Scientist: The target is Immunity protein 42, with this sequence: MMENHKKYTMKQANDILYSILGGDISVLEHIDFPQDGRYKLLGKIDDWESLDDHEILNKIFFKQYIHNDIYIITDLSYSKDEVYFIKKENINIFIDCYRKLNSQCFFNGATFFISPSDQTLLEFNDDGYVFLHKLPILLDDKGRELMLKYKGIIY

The starting minibinder is: SNLSPDERYEKEDVSQELINRAKKAIHRYLDGDKEALKEIISLLKGMDEEDRITVAKIAIRILRRIRMA

Predicted structure:
């Protein structure tokens, strides 16, 4: 029987993802929205906090845009130092496992699904907006500044 | 009266940074880190009323999603 997920620390996940993502996973809140078609607003889920996790999963168009293995960064990832890696077909089983592991719903804030093979980042944010981003991402000025500090180029 | 574009950008960035820090601290507090409460209070004191309301809504959501799990 295959396990439904693999768990990485933030450092491990960043080492894996840095080049394909175009940045450190710590700067995902600084993704830029340029007028060049790199992102698409897919919709907004009103009152998403009242919905079951599997219902939200359907409303973010996961099945339509995610076709390969993914790295998942959840609302808890930064505080628990955990990033999950799954085969996309395990998403429903993983959501149920996540609820048991963390005693919280899977969707409890900003959630990022990063698929290197699809060159895609699917974002669900705190306000219920759903964005599809092409990889590599572009960072705003603050995100680029943070990246330079992370590399030790500026202080 | 009105902020320059750079001042509006910088002020918006600071507000979002504080809200994100408060959210992370709320998760740590609910997970048993008692010292996180001091950080939450300190962050709230540095916010305007609109941002405090946003943090309160986030806290209520986290508690709700814990109950629903």
């Amino acid at each position: 029987m295959m396990e439904n997920h693999k768990k990485y620390t933030m450092k491990q996940a960043n080492d894996i993802l840095y080049s394909i993502l175009g940045g450190d996973i710590s700067v995902l809140e600084h993704i830029d929205f340029p007028q060049d078609g790199r992102y698409k607003l897919l919709g907004k889920i009103d009152d998403w906090e009242s919905l079951d996790d599997h219902e939200i999963l359907n409303k973010i168009f996961f099945k339509q845009y995610i076709h390969n293995d993914i790295y998942i960064i959840t609302d808890l990832s930064y505080s628990k130092d955990e990033v999950y890696f799954i085969k996309k077909e395990n998403i429903n089983i993983f959501i149920d496992c996540y609820r048991k592991l963390n005693s919280q719903c899977f969707f409890n804030g900003a959630t990022f699904f990063i698929s290197p093979s699809d060159q895609t980042l699917l974002e669900f944010n705190d306000d219920g907006y759903v964005f599809l981003h092409k990889l590599p991402i572009l960072l705003d000025d603050k995100g680029r500044e943070l990246m330079l500090k992370y590399k030790g180029i500026i202080y | 009266s009105n902020l320059s574009p750079d001042e509006r950008y910088e002020k918006e960035d600071v507000s979002q940074e504080l809200i994100n820090r408060a959210k992370k601290a709320i998760h740590r507090y609910l997970d048993g880190d008692k010292e996180a409460l001091k950080e939450i209070i300190s962050l709230l004191k540095g916010m305007d009323e609109e941002d405090r309301i946003t943090v309160a809504k986030i806290a209520i959501r986290i508690l709700r999603r814990i109950r629903m799990a």

All structures and binding effects here are computed predictions, with no experimental measurement behind them.

For the first round, what happens to binding if we change binder Ala69 to Thr?

Colleague: It is predicted to get weaker. This loop residue ends the binder's chain. Neither version can be placed reliably on the target, so there are no contacts to explain the drop. We keep Ala69.

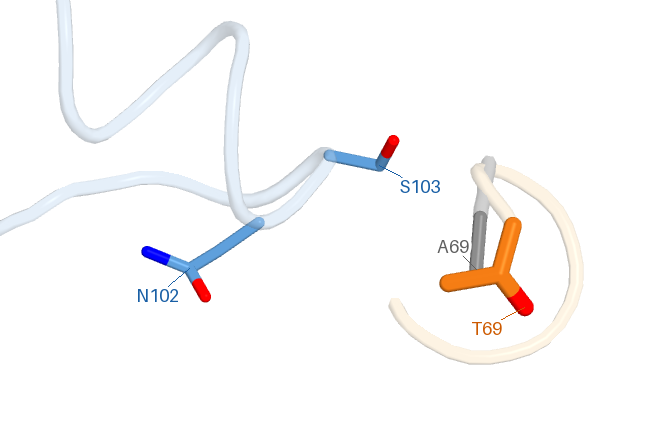
Ala69 to Thr near target Asn102 and Ser103, with the old binder overlaid on the new pose, the old side chain gray, the new one orange and target residues blue. The close-ups each come from a single predicted structure, whose polar contacts are dashed; the text goes by what most predictions agree on, which may be fewer bonds.

Scientist: Verdict on Arg65 to Ala, in the binder's third helix?

Colleague: Detrimental, by prediction. A long, positive side chain shrinks to a methyl group, but with both poses uncertain, I can't say which interaction suffers.

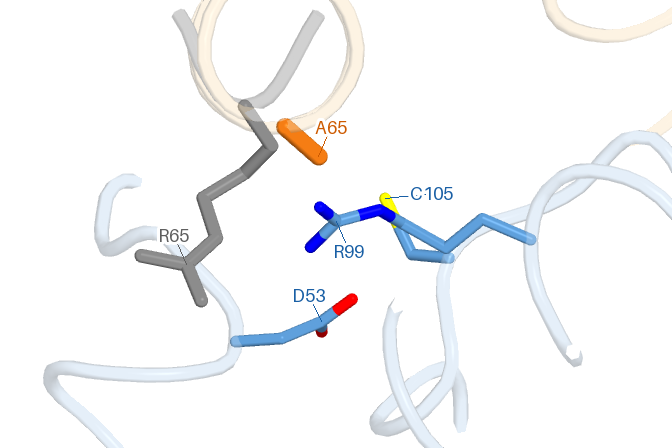
Arg65 to Ala, overlaid on the new pose beside target Asp53, Arg99 and Cys105.

Scientist: True or false: with Lys23 to Arg in its first helix, the binder holds less tightly than the starting design.

Colleague: True, it is expected to bind less tightly. The charge stays positive while the tip becomes broader. Neither version has a dependable pose, so the cause is unclear.

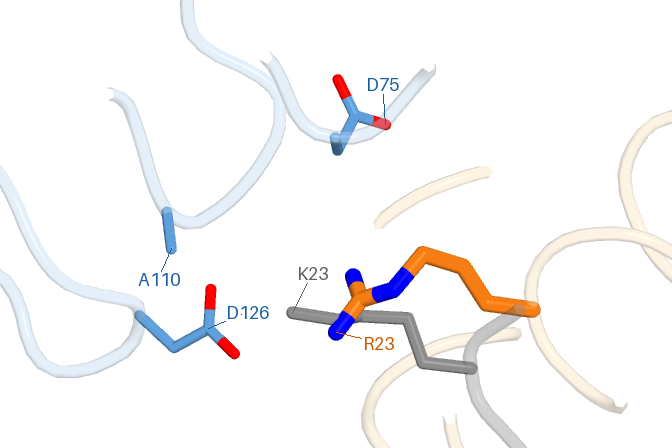
Lys23 to Arg, with target Asp75, Ala110 and Asp126.

Scientist: Would Arg65 to Val hurt the binder's grip?

Colleague: Yes, it should weaken the modelled binding, again without a trustworthy pose. Both alanine and valine fall short here, which suggests that arginine's reach or charge is useful.

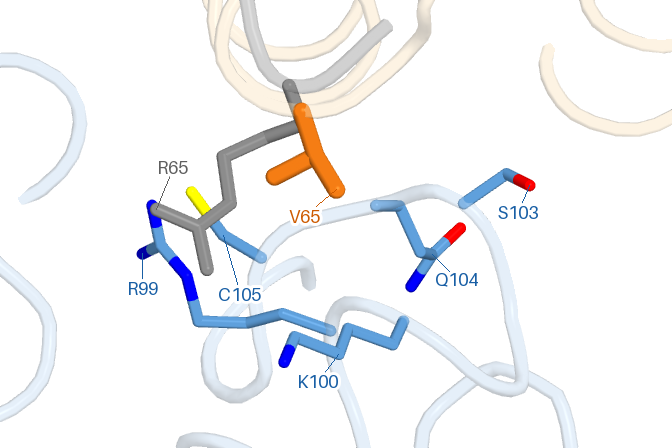
Arg65 to Val, overlaid on the new pose near target Arg99, Gln104 and Cys105.

Scientist: Can I order the binder with Ile62 to Ala without worrying about losing binding?

Colleague: No, predicted binding drops. The change removes hydrophobic bulk from the third helix, but the binder's placement is too uncertain to link that to a contact.

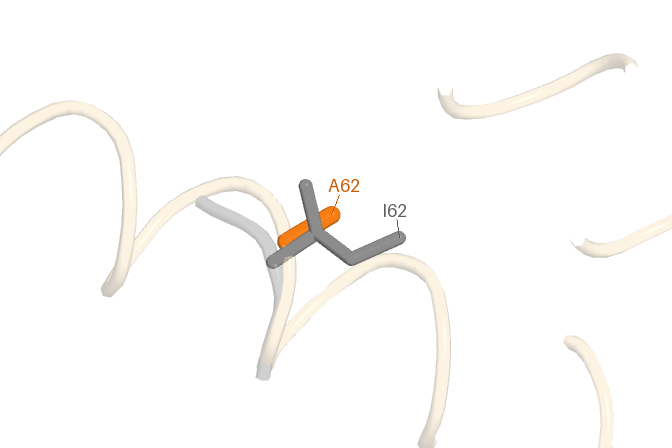
Ile62 to Ala, overlaid on the new pose, with no target residue near enough to draw.

Scientist: Does the binder attach better after His27 to Trp?

Colleague: No, it is computed to attach less well. The first helix gains a larger ring, and there is still no reliable pose to interpret. The starting sequence remains the working design.

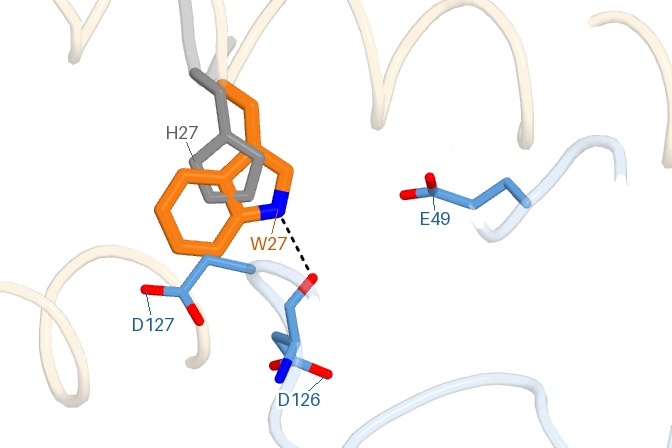
His27 to Trp, overlaid on the new pose near target Glu49, Asp126 and Asp127.

Scientist: What happens if we go with Lys24 to Tyr in that same helix?

Colleague: Predicted binding improves greatly. The binder now takes up a well-defined pose, with its Tyr24 against target Asp75 and Tyr78. A flat aromatic ring plausibly gives this patch a firmer packing surface than flexible lysine does. Tyr24 enters the working design.

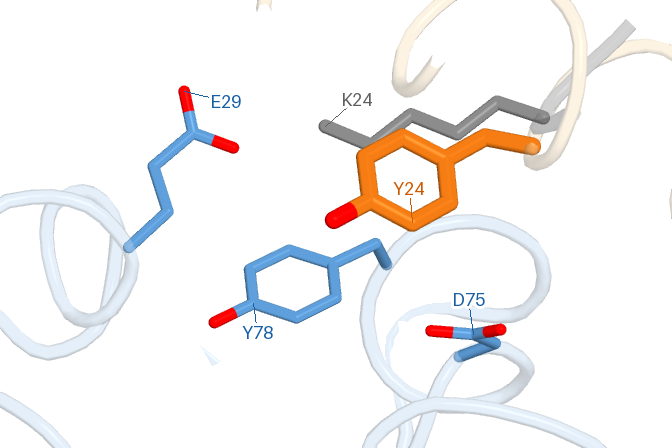
Lys24 to Tyr, with target Glu29, Asp75 and Tyr78.

Scientist: Your verdict on Ala69 to Tyr at the binder's tip?

Colleague: Detrimental in the prediction. Alanine rests against target Gln104 and Cys105, whereas tyrosine keeps Gln104 and trades Cys105 for Arg99. The ring may fit less comfortably, though bulk alone would hardly explain the earlier threonine result. Ala69 stays.

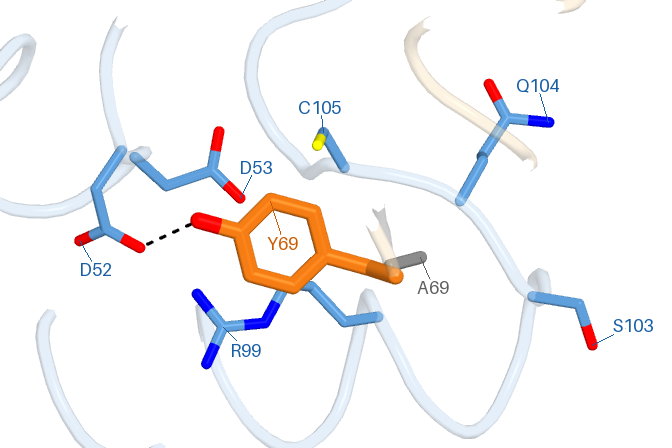
Ala69 to Tyr, with target residues including Arg99, Gln104 and Cys105.

Scientist: True or false: the binder with Arg28 to Leu binds less tightly than the working design.

Colleague: True, and the predicted loss is large. Either side chain meets target Ser79 from the first helix. Nearby, binder Tyr24 gains a backbone hydrogen bond to that serine but stops packing against target Asp75, and binder Lys23 loses its packing with target Asp126. Arginine may help keep those neighbors seated, so it stays.

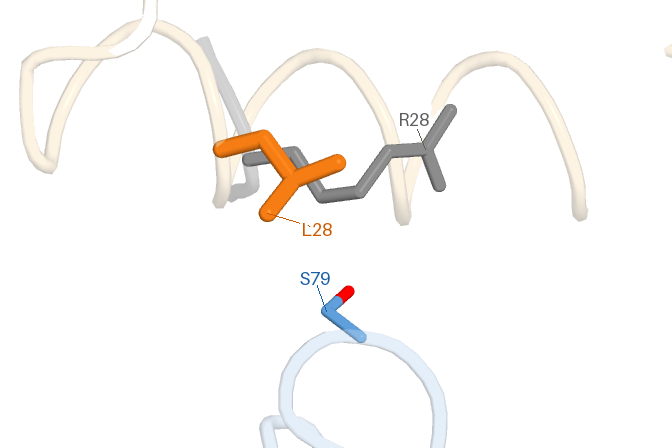
Arg28 to Leu, beside target Ser79.

Scientist: Would Glu17 to Ile, in the first helix, hurt the binder's grip?

Colleague: No, it is predicted to improve it. Glutamate only grazes target Lys142, while isoleucine settles against target His30 and Tyr150, whose rings probably suit a hydrophobic partner. The pose also shifts: binder Asp13 reaches target Leu146 and binder Val14 reaches target Tyr150, while binder Pro5 and Arg8 leave target Phe33. Some of the benefit may come from that movement. We carry Ile17 forward with Tyr24.

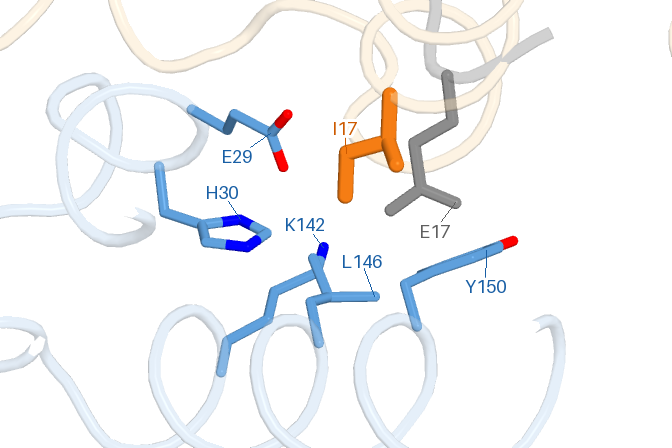
Glu17 to Ile, with target residues including His30, Lys142 and Tyr150.

Scientist: Can I order the binder with Arg64 to Pro and expect to keep binding?

Colleague: No, computed binding falls sharply. Arginine only brushes target Glu49 and Ser50, yet with proline the binder no longer has a reliable pose. Proline lacks the backbone hydrogen that helical hydrogen bonding needs, so it probably disrupts the third helix. We keep Arg64.

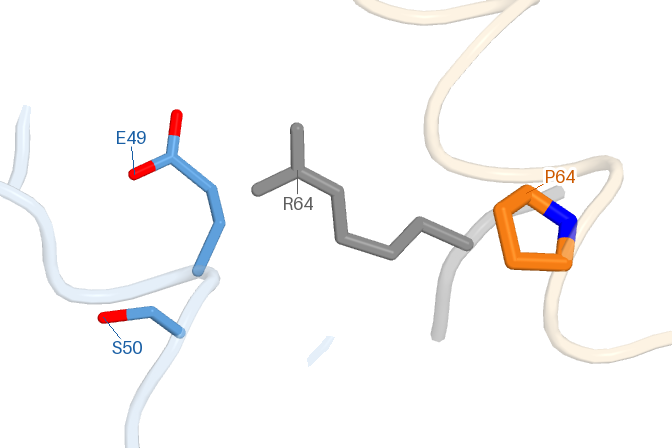
Arg64 to Pro, laid onto the earlier design's pose beside target Glu49 and Ser50.

Scientist: Could you say whether the binder attaches better after Asp13 to Phe?

Colleague: Yes, it is expected to attach better. From the first helix, aspartate lies against target Phe33 and Leu146. Phenylalanine keeps both and adds target His30, Met147 and Tyr150. This largely nonpolar patch likely prefers a ring to a charged group that is costly to bury. Binder Glu10 also gains a salt bridge to target Lys149, plus packing and a hydrogen bond with target Tyr150. Phe13 joins the working design.

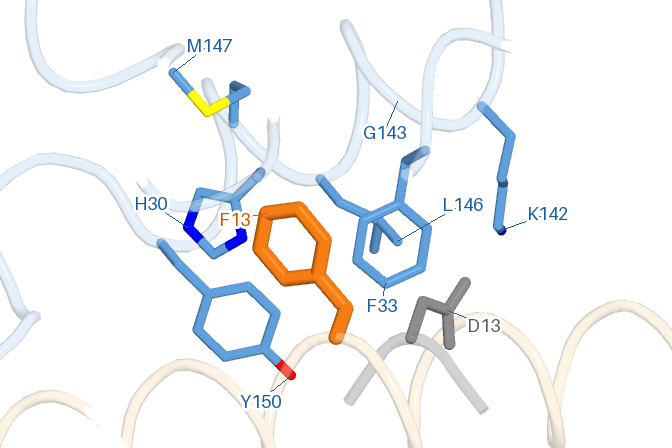
Asp13 to Phe, with target residues including His30, Phe33, Leu146, Met147 and Tyr150.

Scientist: What happens with binder Arg64 to Phe?

Colleague: Modelled binding gets weaker. In the working design, arginine now packs against target Glu49 and Ser50, and phenylalanine retains only Glu49. Binder Ile17 and Ala69 gain packing with target Ile153 and Cys105, respectively, and binder Ile62 gains a backbone hydrogen bond to target Asn108. However, binder Tyr24 slips off target Asp75. That loss, or removing a positive charge beside the glutamate, may outweigh the gains.

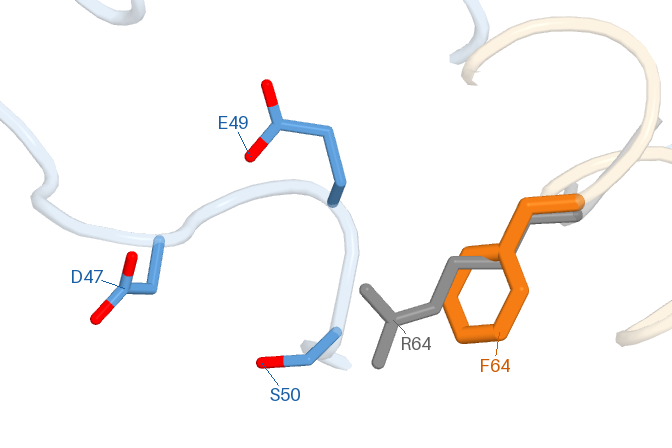
Arg64 to Phe, with target Asp47, Glu49 and Ser50.

Scientist: Verdict on Glu12 to Arg, in the binder's first helix?

Colleague: Neutral, as predicted binding hardly moves. Glutamate skims target Phe33, and arginine lies more fully against it. Tolerance of a charge reversal suggests a peripheral position. Glu12 stays.

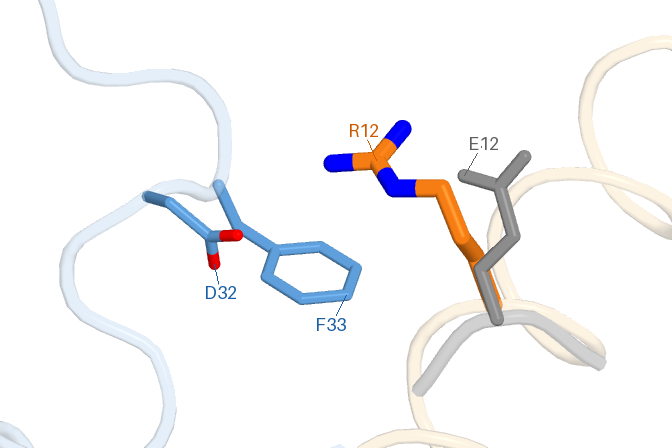
Glu12 to Arg, with target Asp32 and Phe33.

Scientist: True or false: Arg64 to Asn makes the binder hold less tightly than the working design.

Colleague: True, according to the prediction. Packing with target Glu49 and Ser50 gives way to a hydrogen bond to that glutamate's backbone. Target Asp75 gains a hydrogen bond from binder His27 and a salt bridge from binder Arg61, but loses binder Tyr24, which now meets target Glu29. Binder Arg61 also loses its hydrogen bond to target Asn108, and binder Arg21 leaves target Tyr155. With both an aromatic and a small polar replacement faring worse, arginine's length and charge seem the better match.

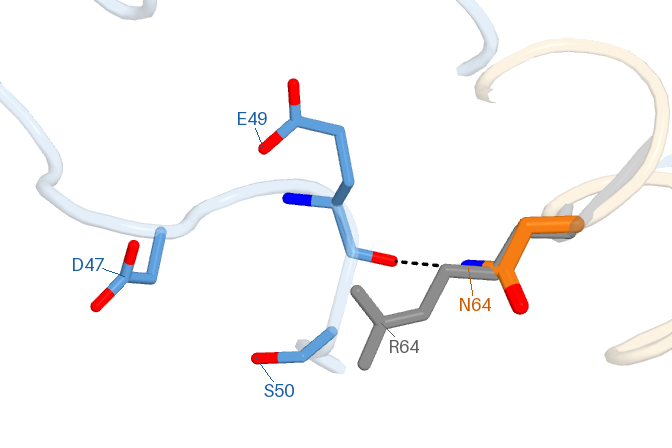
Arg64 to Asn, with target Asp47, Glu49 and Ser50.

Scientist: Would Ala69 to Val hurt the binder's grip?

Colleague: No, binding is expected to hold steady. Alanine now contacts just target Gln104, and valine adds Arg99, Ser103 and Cys105. Binder Ile17 picks up target Ile153, and binder Met68 moves from target Ser50 to Cys105. Meanwhile, binder Arg21 loses its salt bridge to target Glu29 and its packing with Tyr155. The gains and losses may cancel, and we keep alanine.

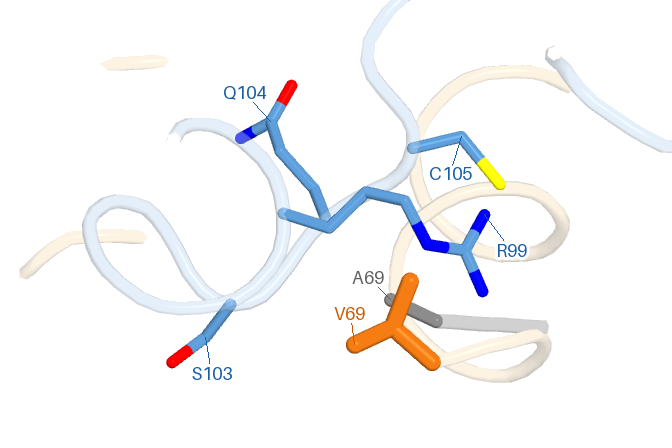
Ala69 to Val, with target Arg99, Ser103, Gln104 and Cys105.

Scientist: Can I order the binder with Tyr24 to Leu without losing binding?

Colleague: No, binding is predicted to drop. Leucine keeps target Tyr78 but exchanges Asp75 for Ser79. Binder Arg21 gains packing and a hydrogen bond with target Ile154, the latter to its backbone, and binder His27 hydrogen-bonds to target Asp75. Binder Arg61, though, lets go of target Asn108. Tyrosine outperforms both lysine and leucine, so its broad ring and polar tip may offer more than hydrophobicity alone. Tyr24 stays.

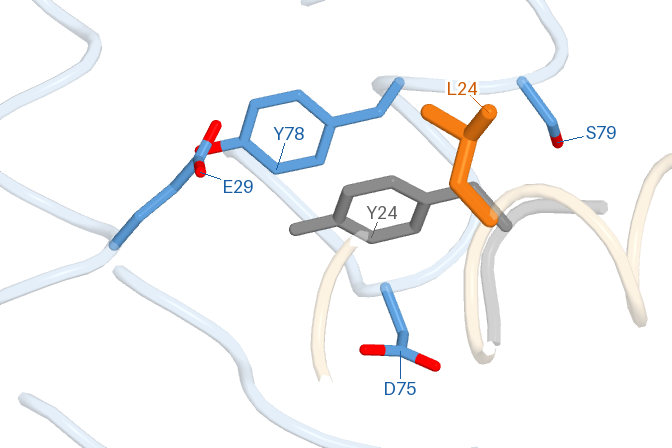
Tyr24 to Leu, with target Glu29, Asp75, Tyr78 and Ser79.

Scientist: Does the binder attach better after Tyr9 to His?

Colleague: No, it is modelled to attach about as before. Early in the first helix, tyrosine lies against target Phe33, Lys142 and Leu146 and hydrogen-bonds to Asp140. Histidine touches target Phe33 and Pro34 instead. The contacts don't explain why that exchange costs so little. We retain Tyr9.

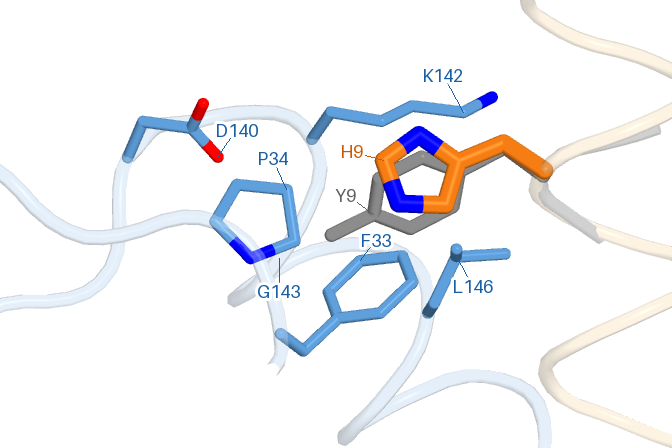
Tyr9 to His, with target residues including Phe33, Pro34, Asp140, Lys142 and Leu146.

Scientist: What happens if we go with binder Arg28 to His?

Colleague: Predicted binding weakens, although contact with target Ser79 survives. Binder Asn20 gains a hydrogen bond to target Glu29, while binder His27 and Arg61 form a hydrogen bond and a salt bridge, respectively, with target Asp75. But binder Arg21 loses target Glu29 and Tyr155, and binder Tyr24 again leaves target Asp75. As with leucine here, the harm may come through rearranged neighbors. Arg28 stays.

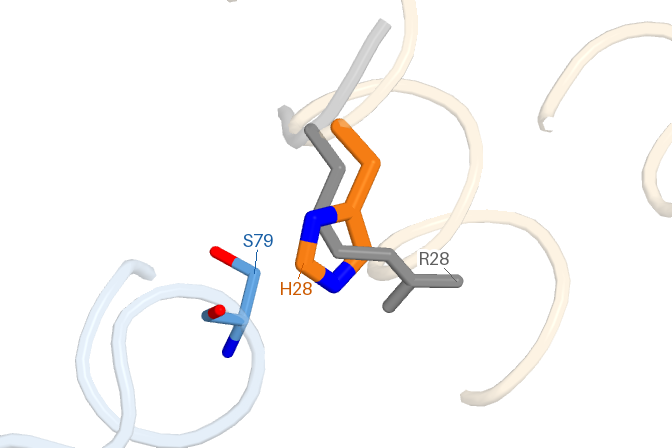
Arg28 to His, beside target Ser79.

Scientist: Which design comes out best overall?

Colleague: The one combining Lys24 to Tyr, Glu17 to Ile and Asp13 to Phe. It is predicted to bind far better than the start, with a confidently modelled interface.

Its sequence is: SNLSPDERYEKEFVSQILINRAKYAIHRYLDGDKEALKEIISLLKGMDEEDRITVAKIAIRILRRIRMA

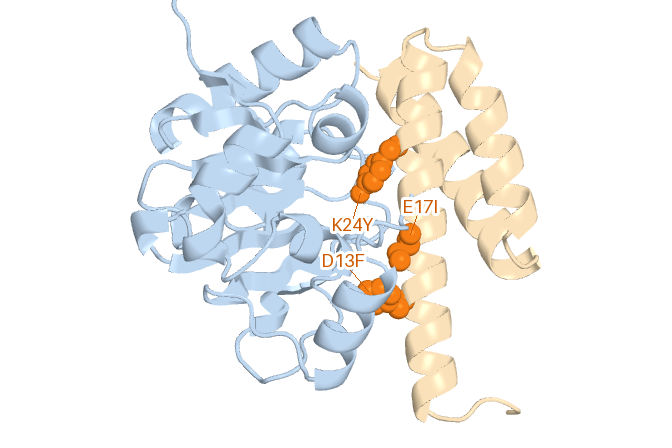
The whole final complex, with the target pale blue, the binder pale orange and the changed side chains Phe13, Ile17 and Tyr24 as orange spheres.

Scientist: So what does this target want from a binder?

Colleague: The predictions favor a first helix with an aromatic ring at position 13 and a branched hydrophobic side chain at 17, together covering target His30, Phe33, Leu146, Met147 and Tyr150. They also favor tyrosine at binder position 24, against target Asp75 and Tyr78. Around these, binder Glu10 forms a salt bridge with target Lys149, binder Arg21 with target Glu29, and binder Lys23 with target Asp75 and Asp126.

The third helix presents arginines to an acidic surface. Binder Arg61 pairs with target Asp126, and binder Arg64 lies against target Glu49 and Ser50. Binder Arg65 pairs with target Asp53 and hydrogen-bonds to the target's backbone.

The predictions argue against acidic residues at binder positions 13 and 17, proline within the third helix, and the tested replacements for Arg28, Arg64 and Arg65. Binder positions 9, 12 and 69 tolerate some substitutions, but extra contacts at 12 or 69 bring no predicted gain.